# Substitutions in a nanobody against a DUF6894 domain-containing protein

The target was a DUF6894 domain-containing protein from Phyllobacterium sp. 628.

Target sequence: MPKFRFVFHEETEREEVTDIELRDHEEALAEARRAALETIIDEVLEGNDPTRWVVRVYNDTEQLIGTIFFVDLLSSAPNPPGL

Starting nanobody, numbered sequentially along the chain: EVKLVESGGGLVQPGGSLRLSCAASGSISIFLAVGWYRQTPGKQRDLVADIILGSITEYGDSVKGRFTISRDNTKNTVYLQMNSLKPEDTAVYYCYGESHGSKKYWGQGTQVTVSS

Backbone model:
């Protein structure tokens, strides 16, 4: 199974999740989007604003597959977190 | 519709420098990410450098310390300063941008050739 690396850019902090086994690039981006949505919910419940956070997805040859922009996820939500 | 046009490519000797420019036909502030990819024949495009949300910069491992990306919002232009060029840097360099909703924009490319 292909392996992926998710890199979270949390303003001044950088965190990585490595060795994520997923079927392909599409599933990797879908999983990153799902993880970003969960992170948004958790941060907003703690009173934080993760709008400028991103997740970058890399494959096992270190190619950038895509970027999930939290601002895009927040702009598509029916009610912005933090109402 | 915003268009991206690269310039500044050419032939240079190993160890030399080039500065690439990418002029946008509209405001580059619409881009969540803007930067440069490069491609050699028969290979996939590789990220060279980009600027994310106007502040976060990333570089490909093979160019770290040698290349510098910057932008000038008043000129709607993105720059790539390439120093200490190597034959392995020979490629077509593409300017790219990504806006809201994962909309992607690509320039037509500029050739950089590093050769004795």
């Amino acid at each position: 199974m292909p392996k992926f690396r998710f890199v979270f850019h949390e303003e001044t902090e950088r965190e990585e999740v490595t060795d994520i086994e997923l079927r392909d690039h599409e599933e990797a981006l879908a999983e990153a989007r799902r993880a970003a949505l969960e992170t948004i919910i958790d941060e907003v419940l703690e009173g934080n604003d993760p709008t400028r956070w991103v997740v970058r997805v890399y494959n096992d040859t270190e190619q950038l597959i895509g970027t999930i922009f939290f601002v895009d996820l927040l702009s598509s939500a029916p009610n912005p977190p933090g109402l | 519709e915003v268009k991206l046009v690269e310039s500044g490519g050419g032939l240079v000797q190993p160890g030399g420098s080039l500065r690439l420019s990418c002029a946008a036909s509209g405001s580059i502030s619409i881009f969540l990410a803007v930067g440069w990819y490069r491609q050699t024949p028969g290979k996939q495009r590789d990220l060279v450098a980009d600027i994310i949300l106007g502040s976060i910069t990333e570089y490909g491992d093979s160019v770290k310390g040698r290349f510098t990306i910057s932008r000038d919002n008043t000129k709607n232009t993105v720059y790539l300063q390439m120093n200490s060029l190597k034959p392995e840097d020979t490629a077509v360099y593409y300017c790219y941008g990504e806006s809201h909703g994962s909309k992607k924009y690509w320039g037509q490319g500029t050739q950089v050739t590093v050769s004795s």

All structures and binding outcomes described here were computed, not measured.

## Leucine 32 to tyrosine

Changing leucine 32 to tyrosine in CDR1 weakened predicted binding. Both side chains lay against target Phe69 and Val71, but the binder's Ile52 lost contact with Phe69 while gaining Val54, and its His100 left Val71. The larger ring may have crowded its neighbors.

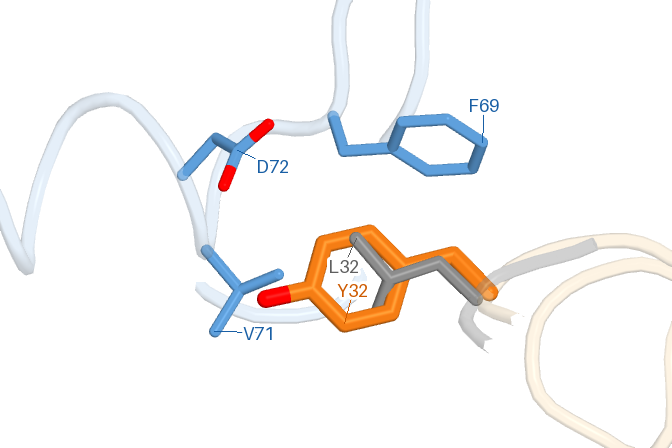
Leucine 32 to tyrosine is shown near Phe69, Val71 and Asp72, with the old side chain gray, the new one orange and target residues blue. These views use one predicted model apiece and draw its polar contacts as dashes; the text follows the consensus of the predictions, so the two can differ.

## Serine 99 to arginine

Swapping serine 99 to arginine in CDR3 left a weaker predicted binder. Serine had only grazed target Asp72, and arginine, despite its complementary charge, found no stable partner. The contacts did not explain the decline.

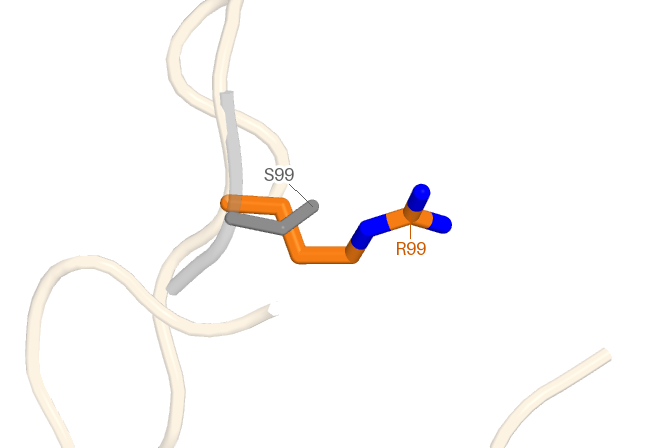
Serine 99 to arginine is shown with no target residue close enough to draw.

## Isoleucine 52 to valine

The substitution of isoleucine 52 to valine in CDR2 seemed to enhance affinity in the model, and this mutant became the parent sequence. Valine kept the hydrophobic contact with target Phe69 and gave up the one with Arg56, while binder Glu58 settled against target Tyr58. Removing one carbon may have eased a tight fit.

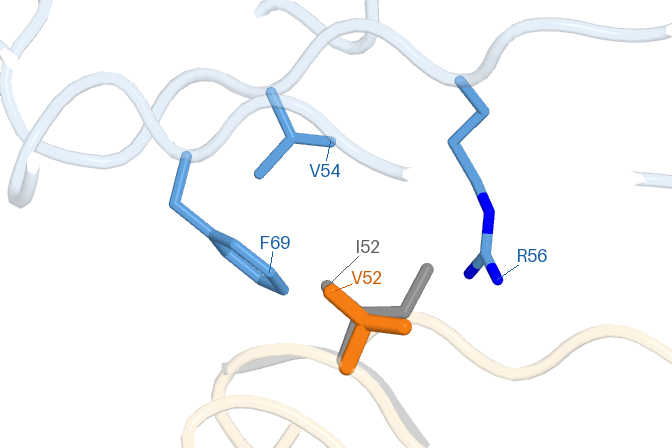
Isoleucine 52 to valine is shown with target Val54, Arg56 and Phe69.

## Valine 52 to glutamate, glutamate 58 to phenylalanine, glutamate 98 to leucine

The mutant combining valine 52 to glutamate, glutamate 58 to phenylalanine and glutamate 98 to leucine lost much of its predicted affinity. No reliable complex emerged. In the parent sequence, Val52 and CDR3's Glu98 had rested on target Phe69, while Glu58 formed a salt bridge with Arg56 and a hydrogen bond with Tyr58. Placing charge beside Phe69 or removing that bridge could each have been costly.

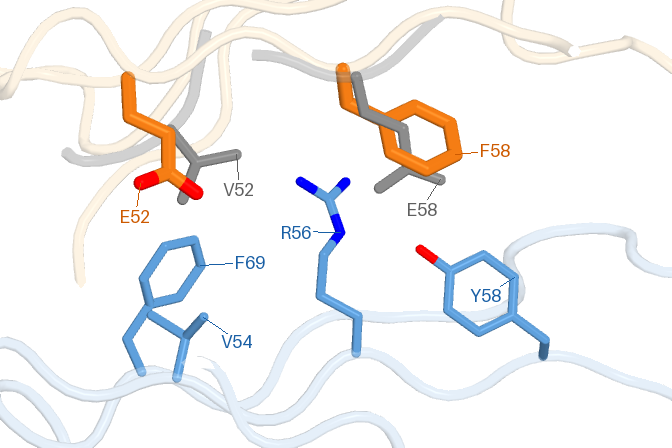
Valine 52 to glutamate and glutamate 58 to phenylalanine are overlaid on the parent pose near target Val54, Arg56, Tyr58 and Phe69.

## Alanine 33 to phenylalanine, serine 55 to threonine, serine 99 to valine

Together, alanine 33 to phenylalanine, serine 55 to threonine and serine 99 to valine greatly weakened predicted binding. The original residues had only brushed target Phe69, Arg52 and Asp72, respectively, yet the mutant could not be placed with confidence. Added bulk may have distorted the loops, but no single cause was isolated.

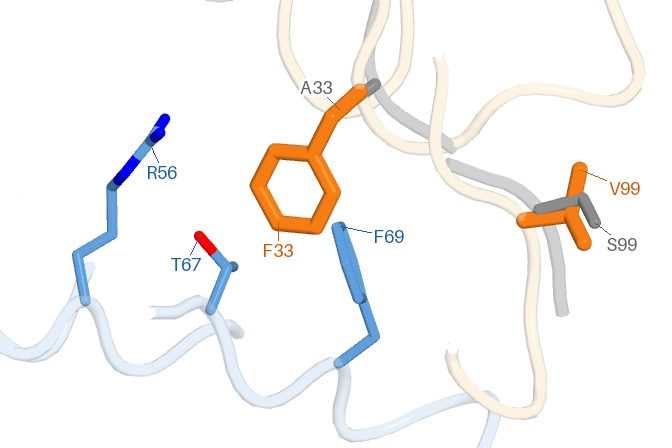
Alanine 33 to phenylalanine and serine 99 to valine are overlaid on the parent pose near target Arg56, Thr67 and Phe69.

## Leucine 32 to methionine, leucine 53 to methionine, histidine 100 to arginine

Introducing leucine 32 to methionine, leucine 53 to methionine and histidine 100 to arginine made a stronger predicted binder, and all three were carried forward. Met32 retained target Phe69 but not Val71. Met53 preserved leucine's backbone hydrogen bond to target Arg52 and its packing against Arg52, Val54 and Phe69. In CDR3, Arg100 stayed against target Val71, replaced histidine's hydrogen bond to Asp72 with a salt bridge and hydrogen-bonded to Ser75. The charge pairing plausibly helped, although the credit could not be apportioned.

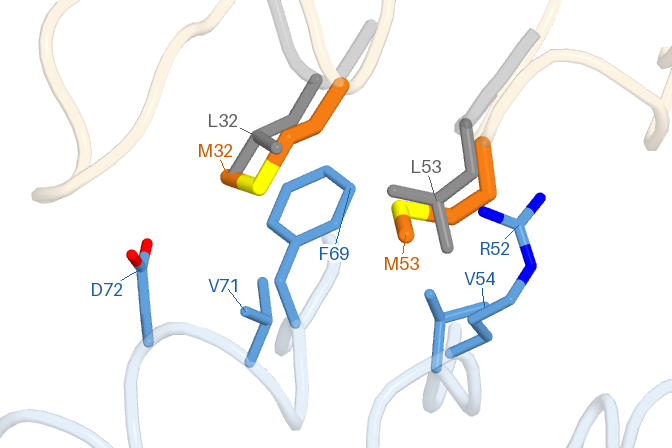
Leucine 53 to methionine and leucine 32 to methionine are shown with target Arg52, Val54, Phe69, Val71 and Asp72.

## Valine 52 to proline

Changing valine 52 to proline appeared to diminish computed affinity sharply. Valine had lain against target Val54 in this parent sequence, whereas proline met His9 and Arg56 in a shifted pose. Binder Glu58 and Glu98 gained salt bridges to target Arg14 and Arg56, respectively, but Met53 lost its backbone hydrogen bond to Arg52. Proline's rigid ring may have reshaped CDR2.

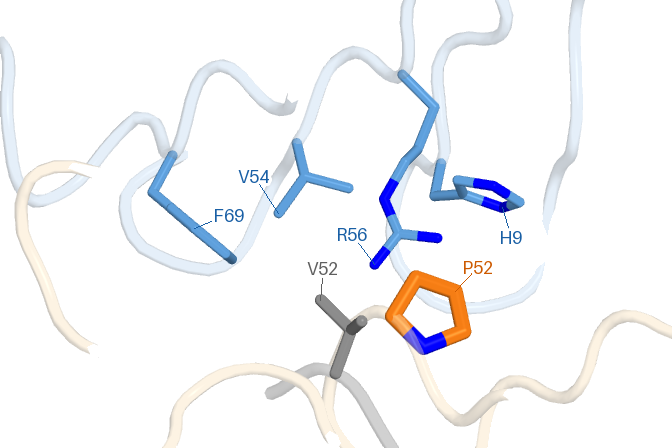
Valine 52 to proline is shown with target His9, Val54, Arg56 and Phe69.

## Valine 52 to leucine, isoleucine 56 to valine, arginine 100 to lysine

The mutant with valine 52 to leucine, isoleucine 56 to valine and arginine 100 to lysine lost predicted affinity. Leu52 contacted target His9 and Arg56 instead of Val54, and the shorter Val56 loosened isoleucine's hold on His9. Lys100 kept the positive charge but only skimmed target Asp72 and Ser75, perhaps because it lacked arginine's broad hydrogen-bonding group. Any of these could have contributed.

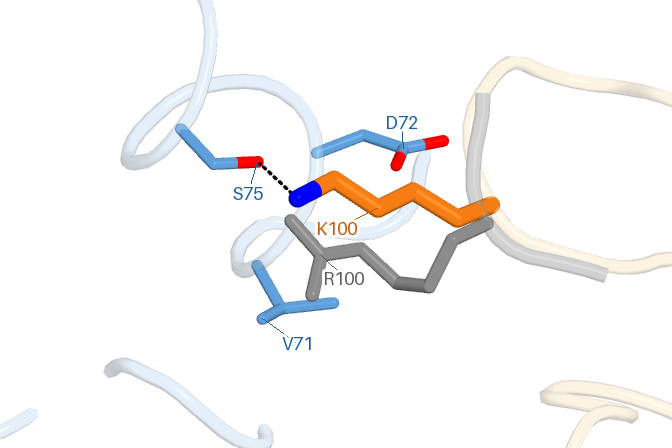
Arginine 100 to lysine is shown with target Val71, Asp72 and Ser75.

## Aspartate 50 to methionine

The substitution of aspartate 50 to methionine severely weakened predicted binding. This CDR2 aspartate had formed a salt bridge with target Arg56, which an uncharged side chain cannot do. The model found no dependable arrangement without it, suggesting that the pair anchored the interface.

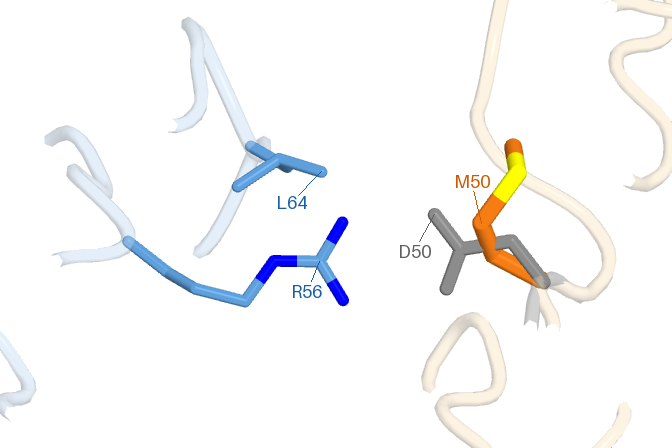
Aspartate 50 to methionine is overlaid on the parent pose near target Arg56 and Leu64.

## Arginine 100 to aspartate

Swapping arginine 100 to aspartate gave a weaker predicted binder. Arginine's contacts with target Val71, Asp72 and Ser75 dwindled to a marginal touch on Asp72. The short acidic side chain probably lacked reach and was repelled by the like charge.

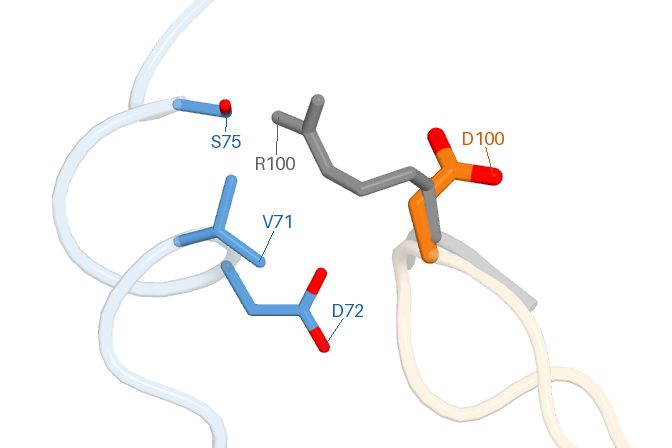
Arginine 100 to aspartate is shown with target Val71, Asp72 and Ser75.

## Methionine 53 to aspartate

Changing methionine 53 to aspartate seemed to reduce modelled affinity drastically. Methionine had covered target Arg52, Val54 and Phe69, and the mutant had no well-defined binding mode. Despite the nearby arginine, this largely greasy patch apparently needed a nonpolar partner.

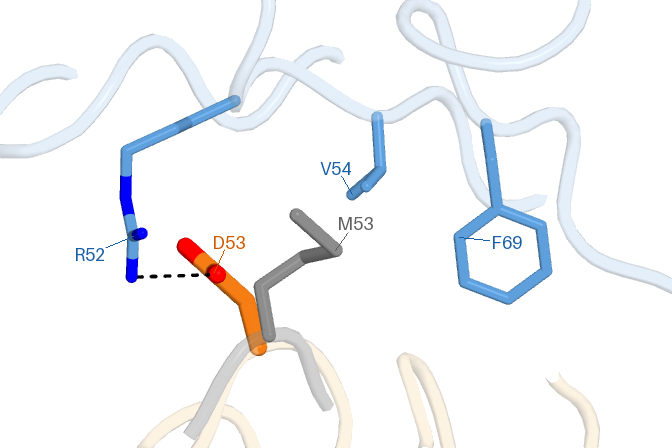
Methionine 53 to aspartate is shown with target Arg52, Val54 and Phe69.

## Glutamate 58 to methionine

The glutamate 58 to methionine mutant lost a large part of its predicted affinity. The salt bridge to target Arg56 and the hydrogen bond to Tyr58 gave way to faint contacts with those residues and His9. Because the two side chains are similar in size, the carboxylate was probably what mattered.

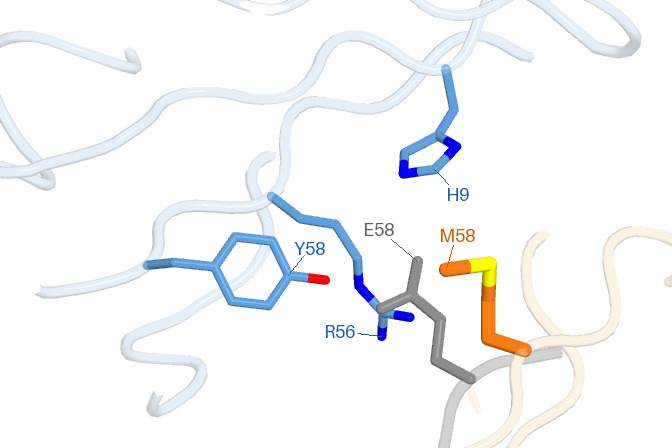
Glutamate 58 to methionine is shown with target His9, Arg56 and Tyr58.

## Serine 55 to tyrosine

Changing serine 55 to tyrosine in CDR2 greatly strengthened predicted binding, and the mutant became the parent sequence. Serine had scarcely reached target Arg52. Tyrosine lay against His9, Glu11 and Arg52 and hydrogen-bonded to the backbone of each. Its ring and hydroxyl apparently filled an unused site, outweighing the contacts with target Val54 lost by binder Val52 and Met53.

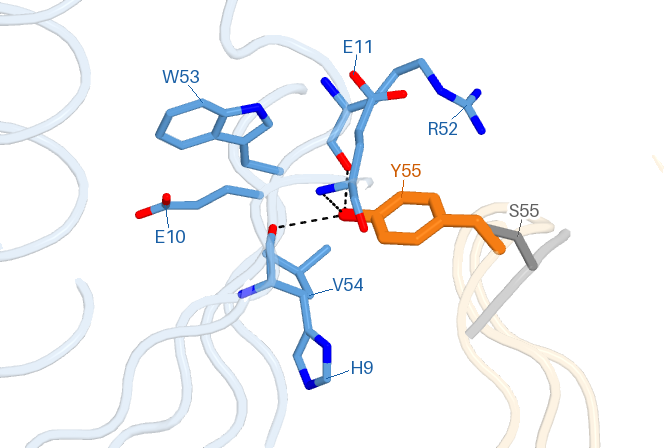
Serine 55 to tyrosine is shown with target His9, Glu10, Glu11, Arg52, Trp53 and Val54.

## Aspartate 50 to threonine, tyrosine 55 to histidine, glycine 101 to aspartate

Introducing aspartate 50 to threonine, tyrosine 55 to histidine and glycine 101 to aspartate left a far weaker predicted binder. Its placement was unresolved. The substitutions removed a charge partner of target Arg56, shortened the ring at position 55 and put an acid where CDR3's Gly101 had made a backbone hydrogen bond to target Asp72. Their effects could not be separated.

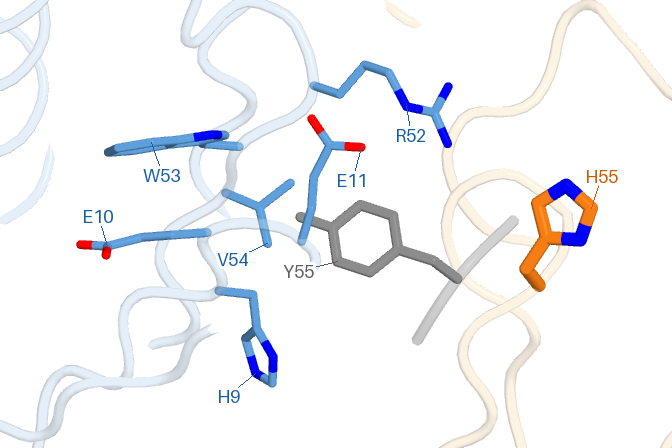
Tyrosine 55 to histidine is overlaid on the parent pose near target His9, Glu11 and Arg52.

## Methionine 53 to isoleucine, tyrosine 55 to serine, glutamate 58 to aspartate

Combining methionine 53 to isoleucine, tyrosine 55 to serine and glutamate 58 to aspartate appeared to diminish computed affinity greatly. Ile53 retained methionine's contacts, and Asp58 kept the bonds to target Arg56 and Tyr58, though not the packing on Tyr58. Ser55 made no lasting contact, and new framework contacts with target Gln63 and Leu64 did not compensate. Given the earlier gain from tyrosine alone, its removal was the likeliest cause.

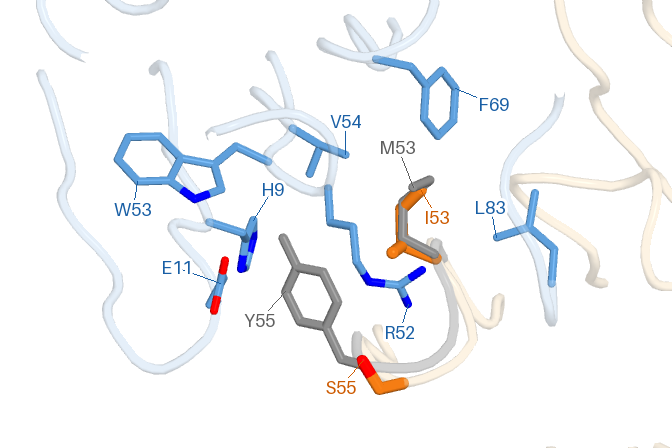
Methionine 53 to isoleucine and tyrosine 55 to serine are shown with target His9, Glu11, Arg52, Val54 and Phe69.

## Tyrosine 55 to phenylalanine, glutamate 98 to lysine, glycine 101 to leucine

The mutant carrying tyrosine 55 to phenylalanine, glutamate 98 to lysine and glycine 101 to leucine suffered a large loss of predicted affinity. No trustworthy complex was obtained. It lacked the tyrosine hydroxyl, reversed a charge beside target Phe69 and added bulk next to target Asp72, so the hydroxyl's own contribution remained unknown.

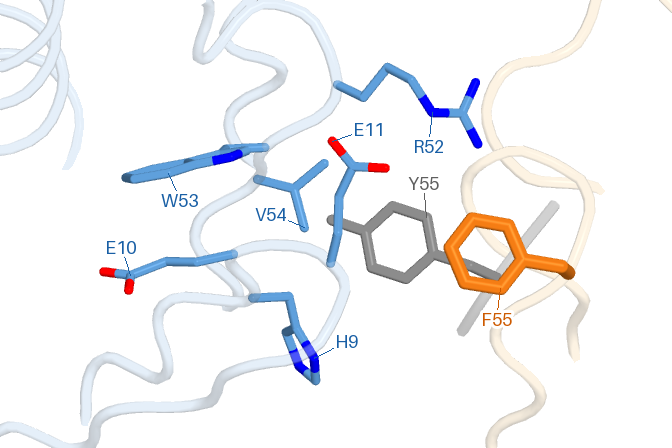
Tyrosine 55 to phenylalanine is overlaid on the parent pose near target His9, Glu11 and Arg52.

## Valine 52 to isoleucine

Reverting valine 52 to isoleucine greatly weakened predicted binding. Valine had rested on target Phe69, whereas isoleucine met Val54 and Arg56 and the pose shifted. Binder Met53 lost its backbone hydrogen bond to target Arg52, and Tyr55 disengaged from His9. One extra carbon apparently pushed CDR2 out of position.

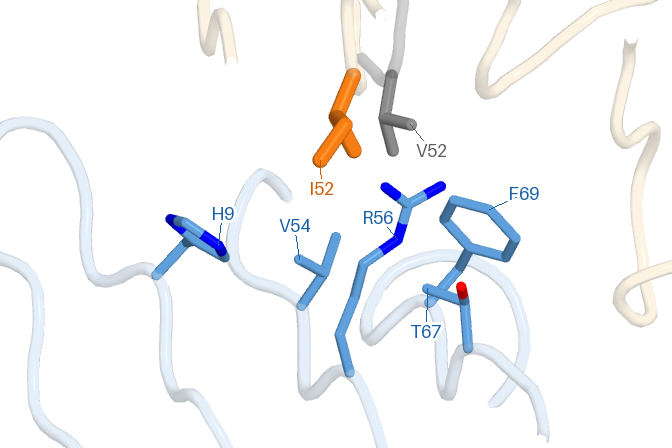
Valine 52 to isoleucine is shown with target His9, Val54, Arg56, Thr67 and Phe69.

## What the predictions favored

The best design carried Met32, Val52, Met53, Tyr55 and Arg100. It had a confidently modelled interface and was predicted to bind far better than the starting nanobody.

Final sequence: EVKLVESGGGLVQPGGSLRLSCAASGSISIFMAVGWYRQTPGKQRDLVADIVMGYITEYGDSVKGRFTISRDNTKNTVYLQMNSLKPEDTAVYYCYGESRGSKKYWGQGTQVTVSS

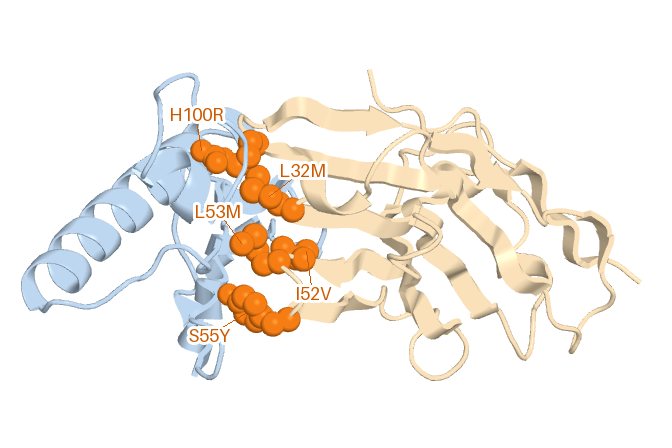
The final complex is shown with the target pale blue, the binder pale orange and side chains that differ from the start as orange spheres.

The predictions favored an interface led by CDR2. Acidic side chains at binder positions 50 and 58 paired with target Arg56, and tyrosine at 55 engaged His9, Glu11 and Arg52, with Ile56 also against His9. The patch around target Phe69 suited flexible nonpolar residues at 32 and 53 and a compact valine at 52. In CDR3, arginine at 100 and the backbone of Gly101 held target Asp72.

The predictions argued against neutralizing either CDR2 acid, placing aspartate at 53 or 100, introducing tyrosine at 32 or arginine at 99, and putting proline or a side chain larger than valine at 52.